The target is a bacterial ChrR-like cupin domain-containing protein.

Target sequence: MSWHKISYNGETGQGSYILKMEPGAKSLPHKHISYEEFLMLDGELIDPDNKVFKKGDFITFEPGSSHSSYTKTGCLLLVFQRARNEPLEK

Starting minibinder sequence: QSYVYILELIREIVEEMDQYPTEKFSRVFLIIREALRAFKKFAENNNLPEFKERVEKVEKLLEKQGEKLKKRLEEEKNQ

Folding the sequences together gives this model.
């Protein structure tokens, strides 16, 4: 599992990045404890309820959720990590 | 995986997003808009003018989708 930082604001903790999961990989659900939004770019992600997310699907994980999502094929995600409501430029 | 390849995957979603239900269309529009803003800033900070031009082309496609979304939201309000 690897990722590429696109943007990150160290003062707010808000960031976006590309997450790549290798075939057979499992996510680490407590890697981020805030709200996280994922847009599937490629491949498939399977959650514990056996729901399959594919290209174009949008996923929201709430703070404190503990999931172990996995991929058989590998996948590529666009991830937005939400920070506290603390805008620096508003 | 290169940034150009990732941008192409985003472009493909932009081309098809108006086929989504309105709520999904709205949510995906916002997340893609933020991603393109981040890619453009990345290109500027790293002096990648060719990549910036590619991002701007996808931004134009997203703007067209934004007009479709605005029209759909107005139509659903009037129904």
């Amino acid at each position: 599992m690897s990722w590429h930082k696109i943007s990150y604001n160290g003062e707010t903790g808000q960031g976006s990045y590309i997450l790549k999961m290798e075939p057979g990989a499992k996510s680490l659900p407590h890697k981020h404890i805030s709200y996280e939004e994922f847009l599937m770019l490629d491949g498939e992600l399977i959650d514990p309820d056996n729901k399959v997310f594919k290209k174009g699907d949008f996923i929201t994980f709430e703070p404190g959720s503990s999931h172990s999502s996995y991929t058989k094929t590998g996948c590529l995600l666009l991830v937005f990590q939400r920070a506290r409501n603390e805008p620096l430029e508003k | 995986q290169s940034y150009v390849y990732i941008l192409e995957l985003i472009r493909e979603i932009v081309e098809e997003m108006d086929q989504y239900p309105t709520e999904k269309f709205s949510r995906v529009f916002l997340i893609i808009r933020e991603a393109l803003r981040a890619f453009k800033k990345f290109a500027e900070n790293n002096n990648l003018p060719e990549f910036k031009e590619r991002v701007e082309k996808v931004e134009k496609l997203l703007e067209k989708q934004g007009e479709k979304l605005k029209k759909r939201l107005e139509e659903e309000k009037n129904q």

Every structure and binding outcome here comes from prediction, and none has been measured.

The first mutant, Arg27His in the binder's second helix, comes out behind in the prediction against the starting design, which serves as the reference, or best design so far. A long, positive side chain becomes a shorter, mostly neutral ring. Neither version is placed reliably on the target, so contacts cannot explain the loss.

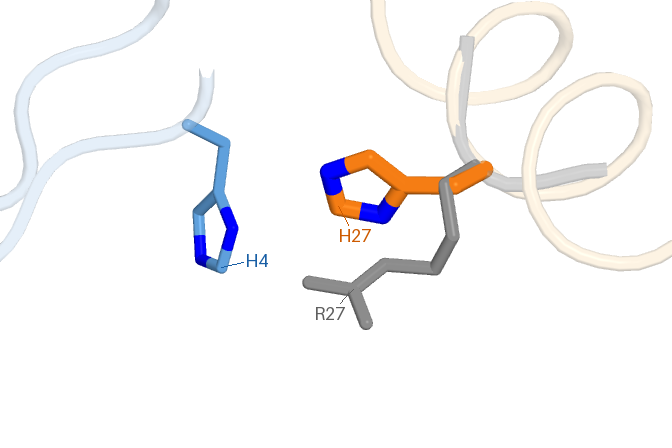
Arg27His near target His4, with the old binder overlaid on the new pose, the old side chain gray, the new one orange and the target's residues blue. Here and below, any dashes link polar atoms that lie close in one sampled model; some don't hold up in repeat predictions, and the text doesn't count them.

With Tyr5Trp/Ile13Val/Lys24Val, predicted binding is weaker than for the reference. The edits enlarge an aromatic ring and trim a hydrophobic side chain in helix 1, while removing a positive charge from helix 2. The binder's position remains uncertain, and no one edit can be blamed.

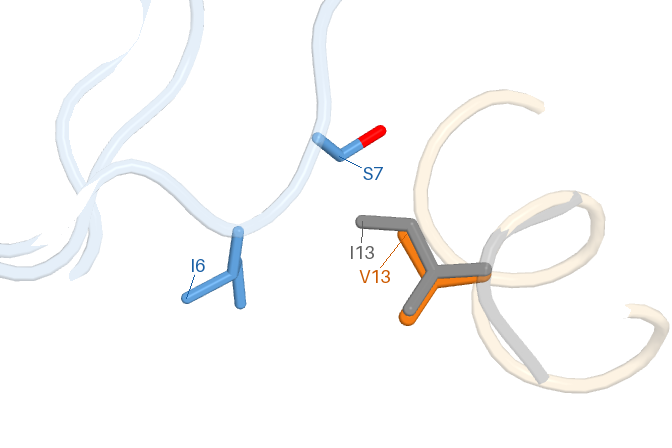
Ile13Val with target Ile6 and Ser7, the old binder superimposed on the new pose.

Leu9Val/Tyr20Leu/Phe42Ile finishes about level with the reference in the prediction. This mutant does settle into a defined position, with Val9 in helix 1 resting against the target's Leu41 and Lys55. The binder's Ile42, in helix 2, only grazes target His4, and its loop residue Leu20 finds no lasting partner. These contacts bring no overall gain, so the edits are not kept.

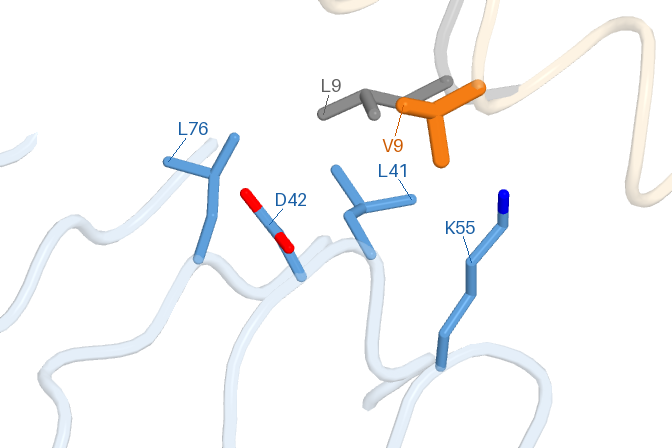
Leu9Val beside target Leu41, Asp42, Lys55 and Leu76.

Ile6Val/Glu12Gly/Ala35Val weakens predicted binding, and there is no dependable interface to inspect. Glycine in helix 1 and valine in helix 2 both favor a helix less than the residues they replace at positions 12 and 35, so a less stable fold is one possible cause.

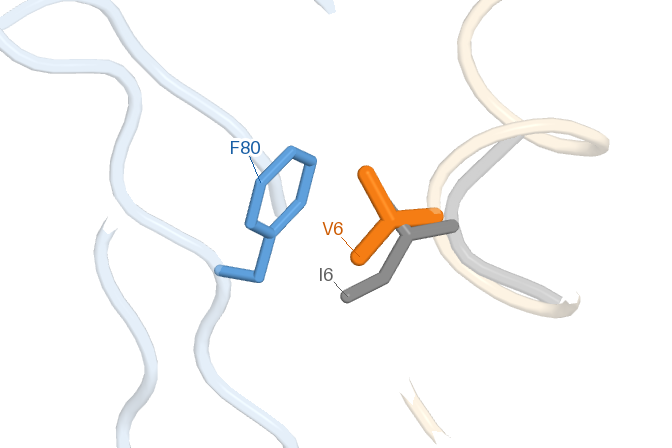
Ile6Val and target Phe80, with the old binder laid over the new pose.

For Tyr20Arg/Arg27Lys/Ile31Phe/Phe39Leu, predicted binding is essentially unchanged. The binder's loop gains a positive charge, while helix 2 keeps its charge at position 27, gains a ring at 31 and loses one at 39. The model still cannot say where the binder sits, and the reference stays.

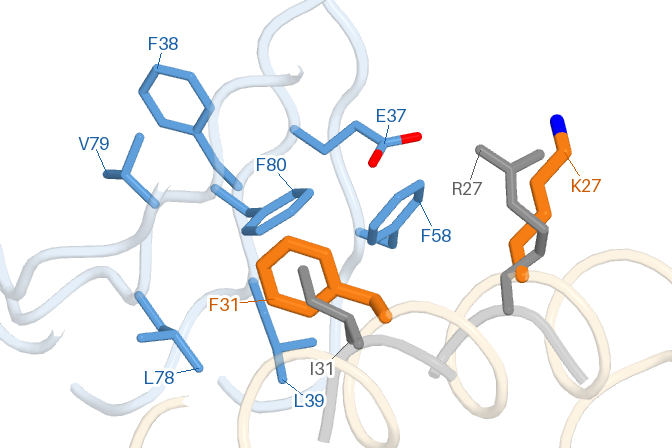
Ile31Phe and Arg27Lys among target residues including Glu37, Leu39, Phe58, Leu78 and Phe80.

The prediction puts Leu9Lys/Glu12Asp/Arg27Lys/Ile32Gln behind the reference. Two edits preserve charge, while the others make hydrophobic positions polar, at 9 in helix 1 and 32 in helix 2. Losing that greasy surface could hurt either folding or docking, but without a settled complex this is conjecture.

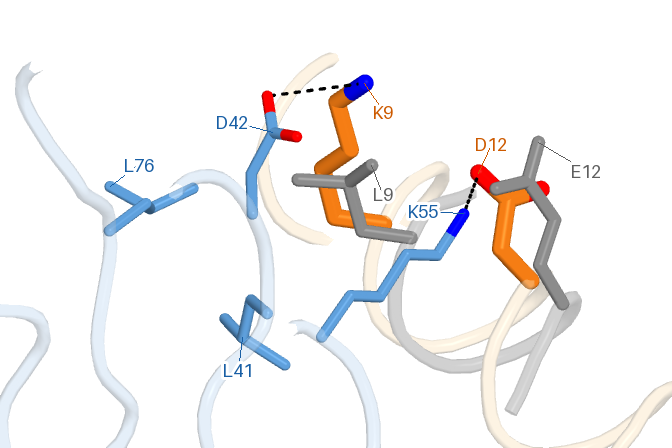
Leu9Lys and Glu12Asp with target Leu41, Asp42, Lys55 and Leu76.

Glu12Tyr/Arg27Leu/Ala35Glu also gives weaker predicted binding. It removes a charge from each of the binder's first two helices and puts an acid in place of a small alanine in helix 2. No trustworthy binding arrangement emerges to show which change matters.

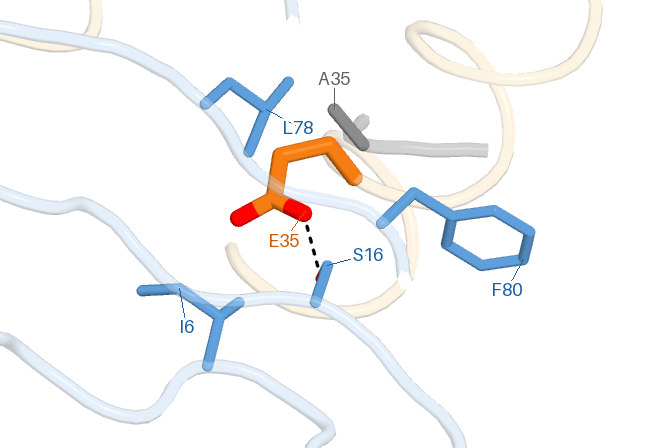
Ala35Glu alongside target Ile6, Ser16, Leu78 and Phe80.

Tyr20Leu/Lys24Tyr/Val28Leu falls behind in the prediction. The loop loses an aromatic ring, and the beginning of helix 2 becomes bulkier and more hydrophobic. Such side chains generally help when they meet a matching surface, and here the binder still has no clear place on the target.

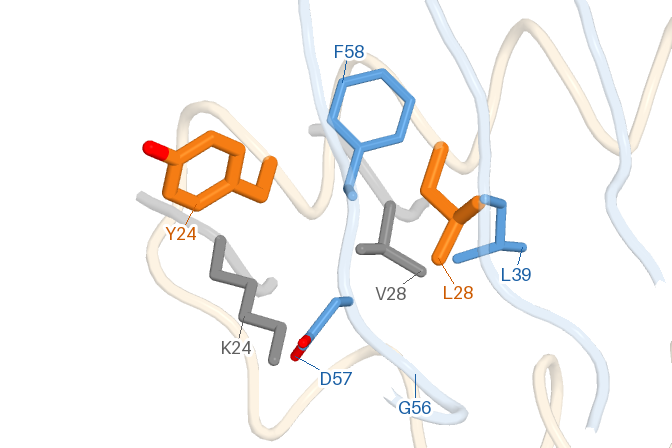
Lys24Tyr and Val28Leu near target Leu39, Gly56, Asp57 and Phe58.

The single edit Leu9Phe makes predicted binding weaker. This helix 1 position stays hydrophobic but takes on a larger, rigid ring. Its shape may be less suitable, though the docking is too uncertain to identify a clash.

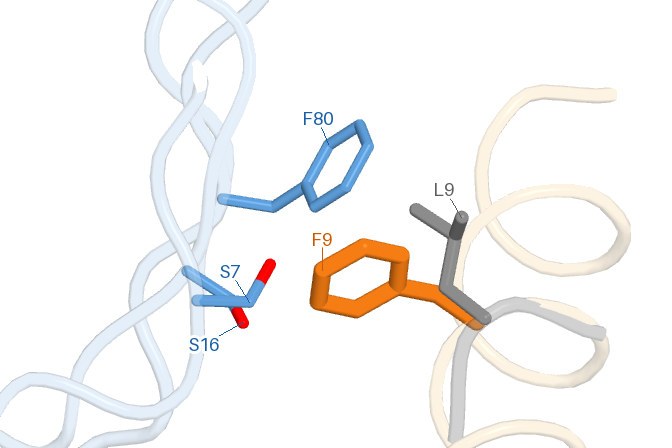
Leu9Phe with target Ser7, Ser16 and Phe80, the old binder overlaid on the new pose.

Ile6Asn/Glu12Arg/Phe39Leu comes out behind in the prediction. Helix 1 trades a hydrophobic residue for a polar one and has a charge reversed, while helix 2 loses a ring. With neither mutant nor reference reliably docked, the cause stays open.

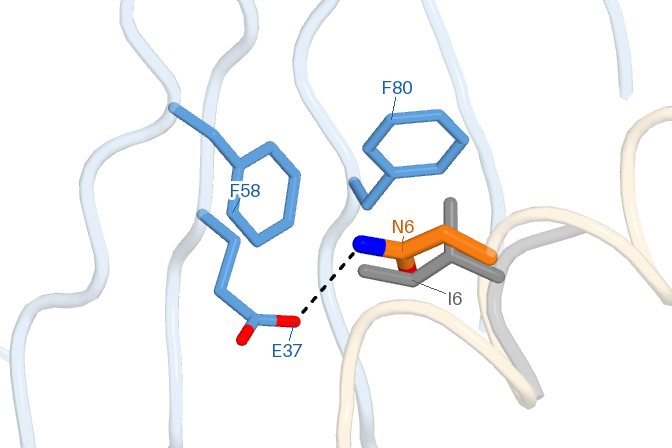
Ile6Asn with target Glu37, Phe58 and Phe80, the old binder superimposed on the new pose.

With Leu9Val/Glu12Pro/Arg27Leu/Ile32Arg, predicted binding is again weaker, and the starting design remains the reference. Proline cannot donate the backbone hydrogen bond that a helix relies on, so it may disrupt helix 1. Helix 2 also has its positive charge moved to a formerly hydrophobic position. There are no reliable contacts to distinguish these effects.

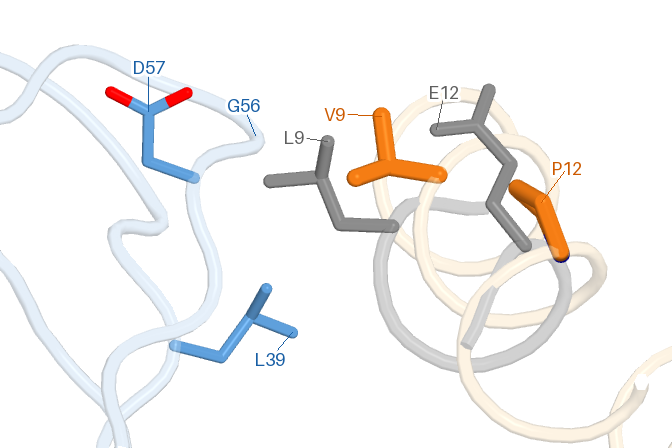
Leu9Val and Glu12Pro near target Leu39, Gly56 and Asp57, with the old binder laid over the new pose.

Glu34Asp comes out far ahead in the prediction and becomes the reference. Where the glutamate version has no settled position, this mutant docks, with Asp34 in helix 2 hydrogen bonding to the target's Ser7, in a loop, and Ser16, in a strand.

Both side chains carry a negative carboxylate, a good acceptor for serine hydroxyls, but aspartate is one methylene shorter. The likely explanation is therefore geometric: the shorter, less flexible arm may meet the serines while letting the rest of the helix lie close to the target. Because the edit comes alone, the gain can be assigned to it.

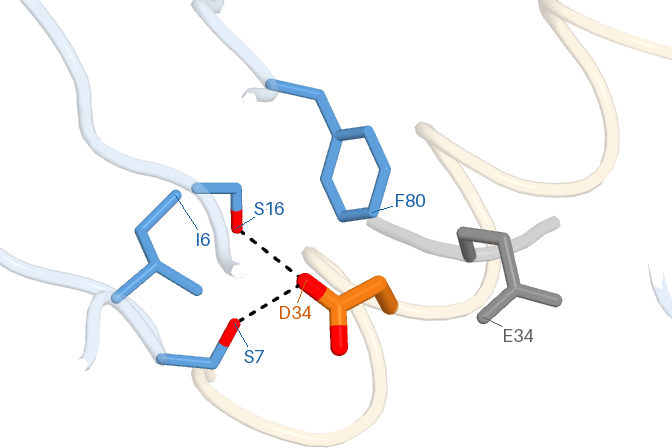
Glu34Asp with target Ile6, Ser7, Ser16 and Phe80.

Adding Tyr5Glu/Ile31Val/Arg33Leu/Phe42Ile makes predicted binding stronger, and all four edits join the reference. In helix 2, the binder's Ile31 lies against target Glu37, Phe58, Leu78 and Phe80. Its replacement, valine, keeps the hydrophobic partners and drops the contact with charged Glu37. Farther along, Ile42 nestles against target Ile6, whereas phenylalanine there has no consistent partner.

In helix 1, Tyr5Glu gives up a hydrogen bond to target Asp42, so that bond appears dispensable. Binder position 33 has no regular contact with the target before or after. Elsewhere, the binder's Gln1 now meets target Leu76, and its Ala38 meets target Ser7. A better fit of nonpolar surfaces plausibly outweighs the lost bond, but the credit belongs to the set.

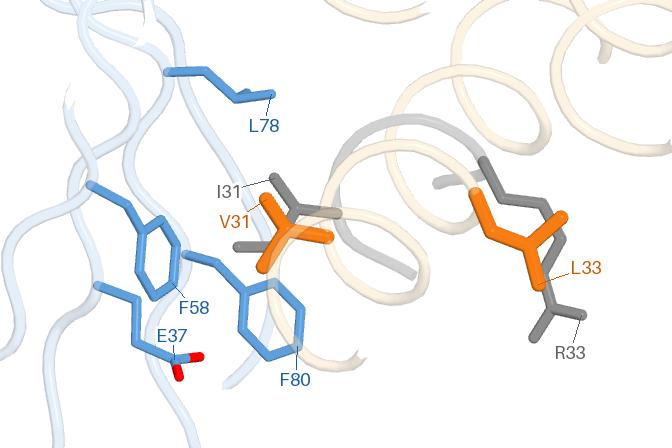
Ile31Val and Arg33Leu with target Glu37, Phe58, Leu78 and Phe80.

Glu63Gly leaves predicted binding about the same and is not adopted. This binder position lies in helix 3, where neither glutamate nor glycine engages the target, which is consistent with the flat result.

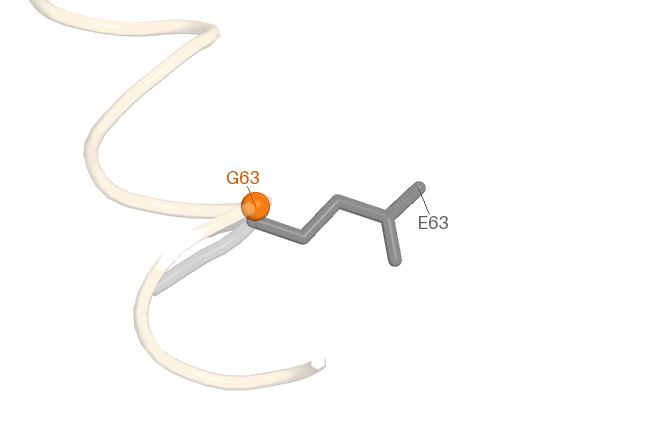
Glu63Gly, with no target residue close enough to be drawn.

For Tyr3Asn/Ala38Gly/Glu63Gly, predicted binding is much stronger, and this mutant becomes the reference. In helix 1, the binder's Tyr3 both hydrogen bonds to target His4 and leans against it; the smaller Asn3 keeps a hydrogen bond without the packing. In helix 2, Ala38 presses on target Ile6 and Ser7, which Gly38 only brushes.

The gain thus comes with less contact at the edited positions, and the contacts alone do not explain it. Perhaps removing bulk lets the binder seat more comfortably beside this stretch of the target. Glu63Gly makes little difference alone, which points toward position 3, position 38 or their combination, but neither is tested separately.

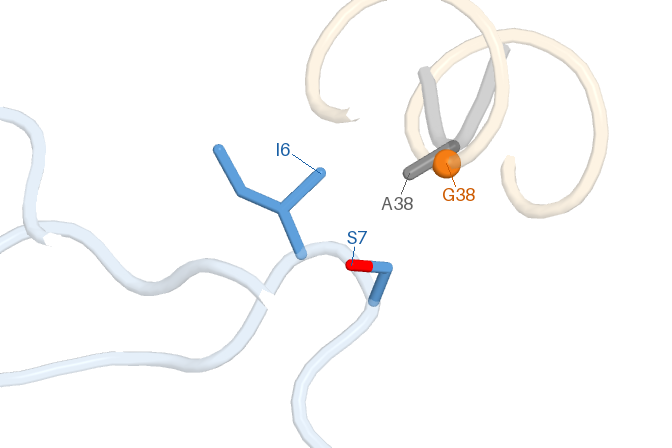
Ala38Gly next to target Ile6 and Ser7.

Ile13Glu/Lys24Glu/Ile32Leu/Asp34Ser lands far behind in the prediction and is discarded. In the reference, Ile13 of helix 1 fits against target Leu39, Leu41, Lys55 and Gly56. Glutamate there still touches Leu39 and forms a salt bridge with Lys55, but loses the rest of that packing. A charged group is probably a poor substitute beside these leucines, even with a lysine to pair with.

In helix 2, the binder's Lys24 lies against target Phe58, while Glu24 hardly reaches it. Leu32 retains the isoleucine's contact with target Leu39. Ser34 hydrogen bonds to target Ser7, including through the backbone, and stays against Phe80, but lacks the aspartate's bond to Ser16. The losses spread to unedited residues too, as binder Tyr20 stops packing against target Gly56 and binder Val28 leaves target Leu39. Several parts of the interface loosen together, so the drop cannot be pinned on one edit.

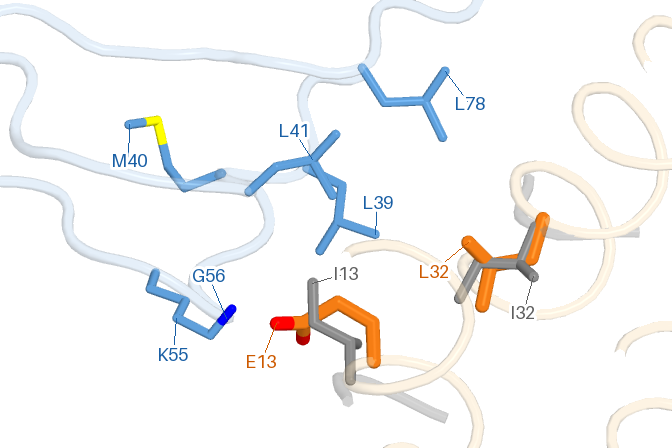
Ile13Glu and Ile32Leu among target Leu39, Met40, Leu41, Lys55, Gly56 and Leu78.

Pro21Glu roughly ties with the reference in the prediction and is not carried forward. It replaces a rigid loop residue of the binder with a flexible, charged one. Neither keeps up any contact with the target, which may be why the swap matters so little.

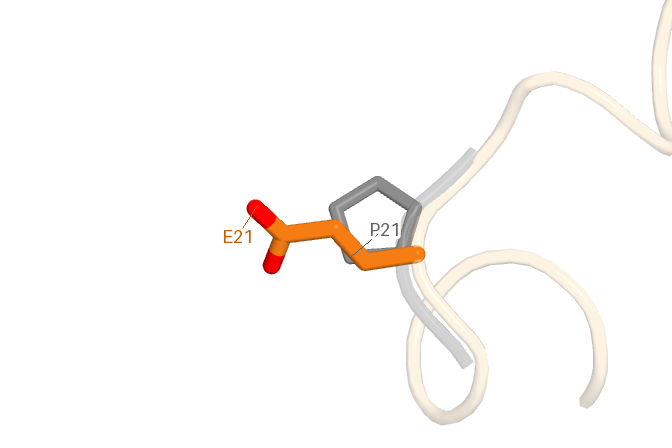
Pro21Glu, with no target residue near enough to show.

The best design overall carries Tyr3Asn/Tyr5Glu/Ile31Val/Arg33Leu/Glu34Asp/Ala38Gly/Phe42Ile/Glu63Gly. Its predicted binding is far stronger than that of the start, and its modelled interface is well defined.

Final sequence: QSNVEILELIREIVEEMDQYPTEKFSRVFLVILDALRGFKKIAENNNLPEFKERVEKVEKLLGKQGEKLKKRLEEEKNQ

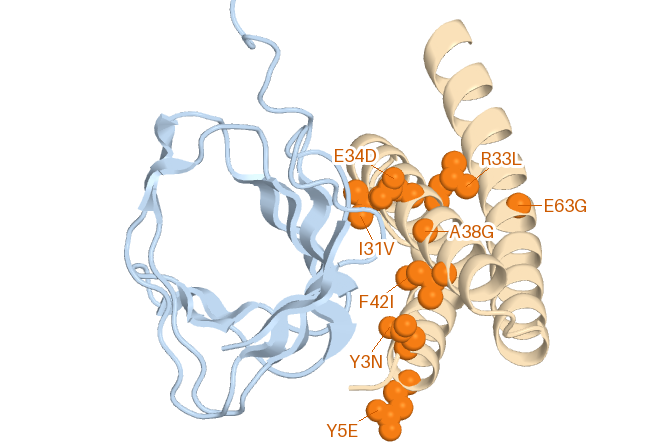
The whole final complex, with the target pale blue, the binder pale orange and the side chains that differ from the start as orange spheres.

What the predictions favor against this target is a pair of helices that cover its hydrophobic strands with mostly modest, nonpolar side chains. From helix 2, Val28, Val31, Ile32 and Ala35 together cover target Leu39, Phe58, Leu78 and Phe80, while the binder's Phe39 and Ile42 meet the target's loop residue Ile6. From helix 1, the binder's own Ile6 meets target Ile18, Leu9 meets target Leu41, and Ile13 spans target Leu39 and Leu41.

The clearest single preference is aspartate at binder position 34, a short acceptor for target Ser7 and Ser16. Other polar contacts accompany the hydrophobic patch in the model: binder Glu12 and Arg27 form salt bridges with target Lys55 and Glu37 respectively, although Arg27 also sits near the like-charged target Arg82. Binder Asn3 hydrogen bonds to target His4, and binder Tyr20 to the backbone of target Gly56. Small residues at binder positions 3 and 38 are favored as part of a group of edits.

The predictions argue against the longer glutamate at position 34. With less certainty, since the edits come together, they also argue against serine there and against acids in place of the binder's Ile13 or Lys24, where hydrocarbon meets the target's leucines and Phe58. At binder positions 21 and 63, away from the interface, the single edits tried make little predicted difference.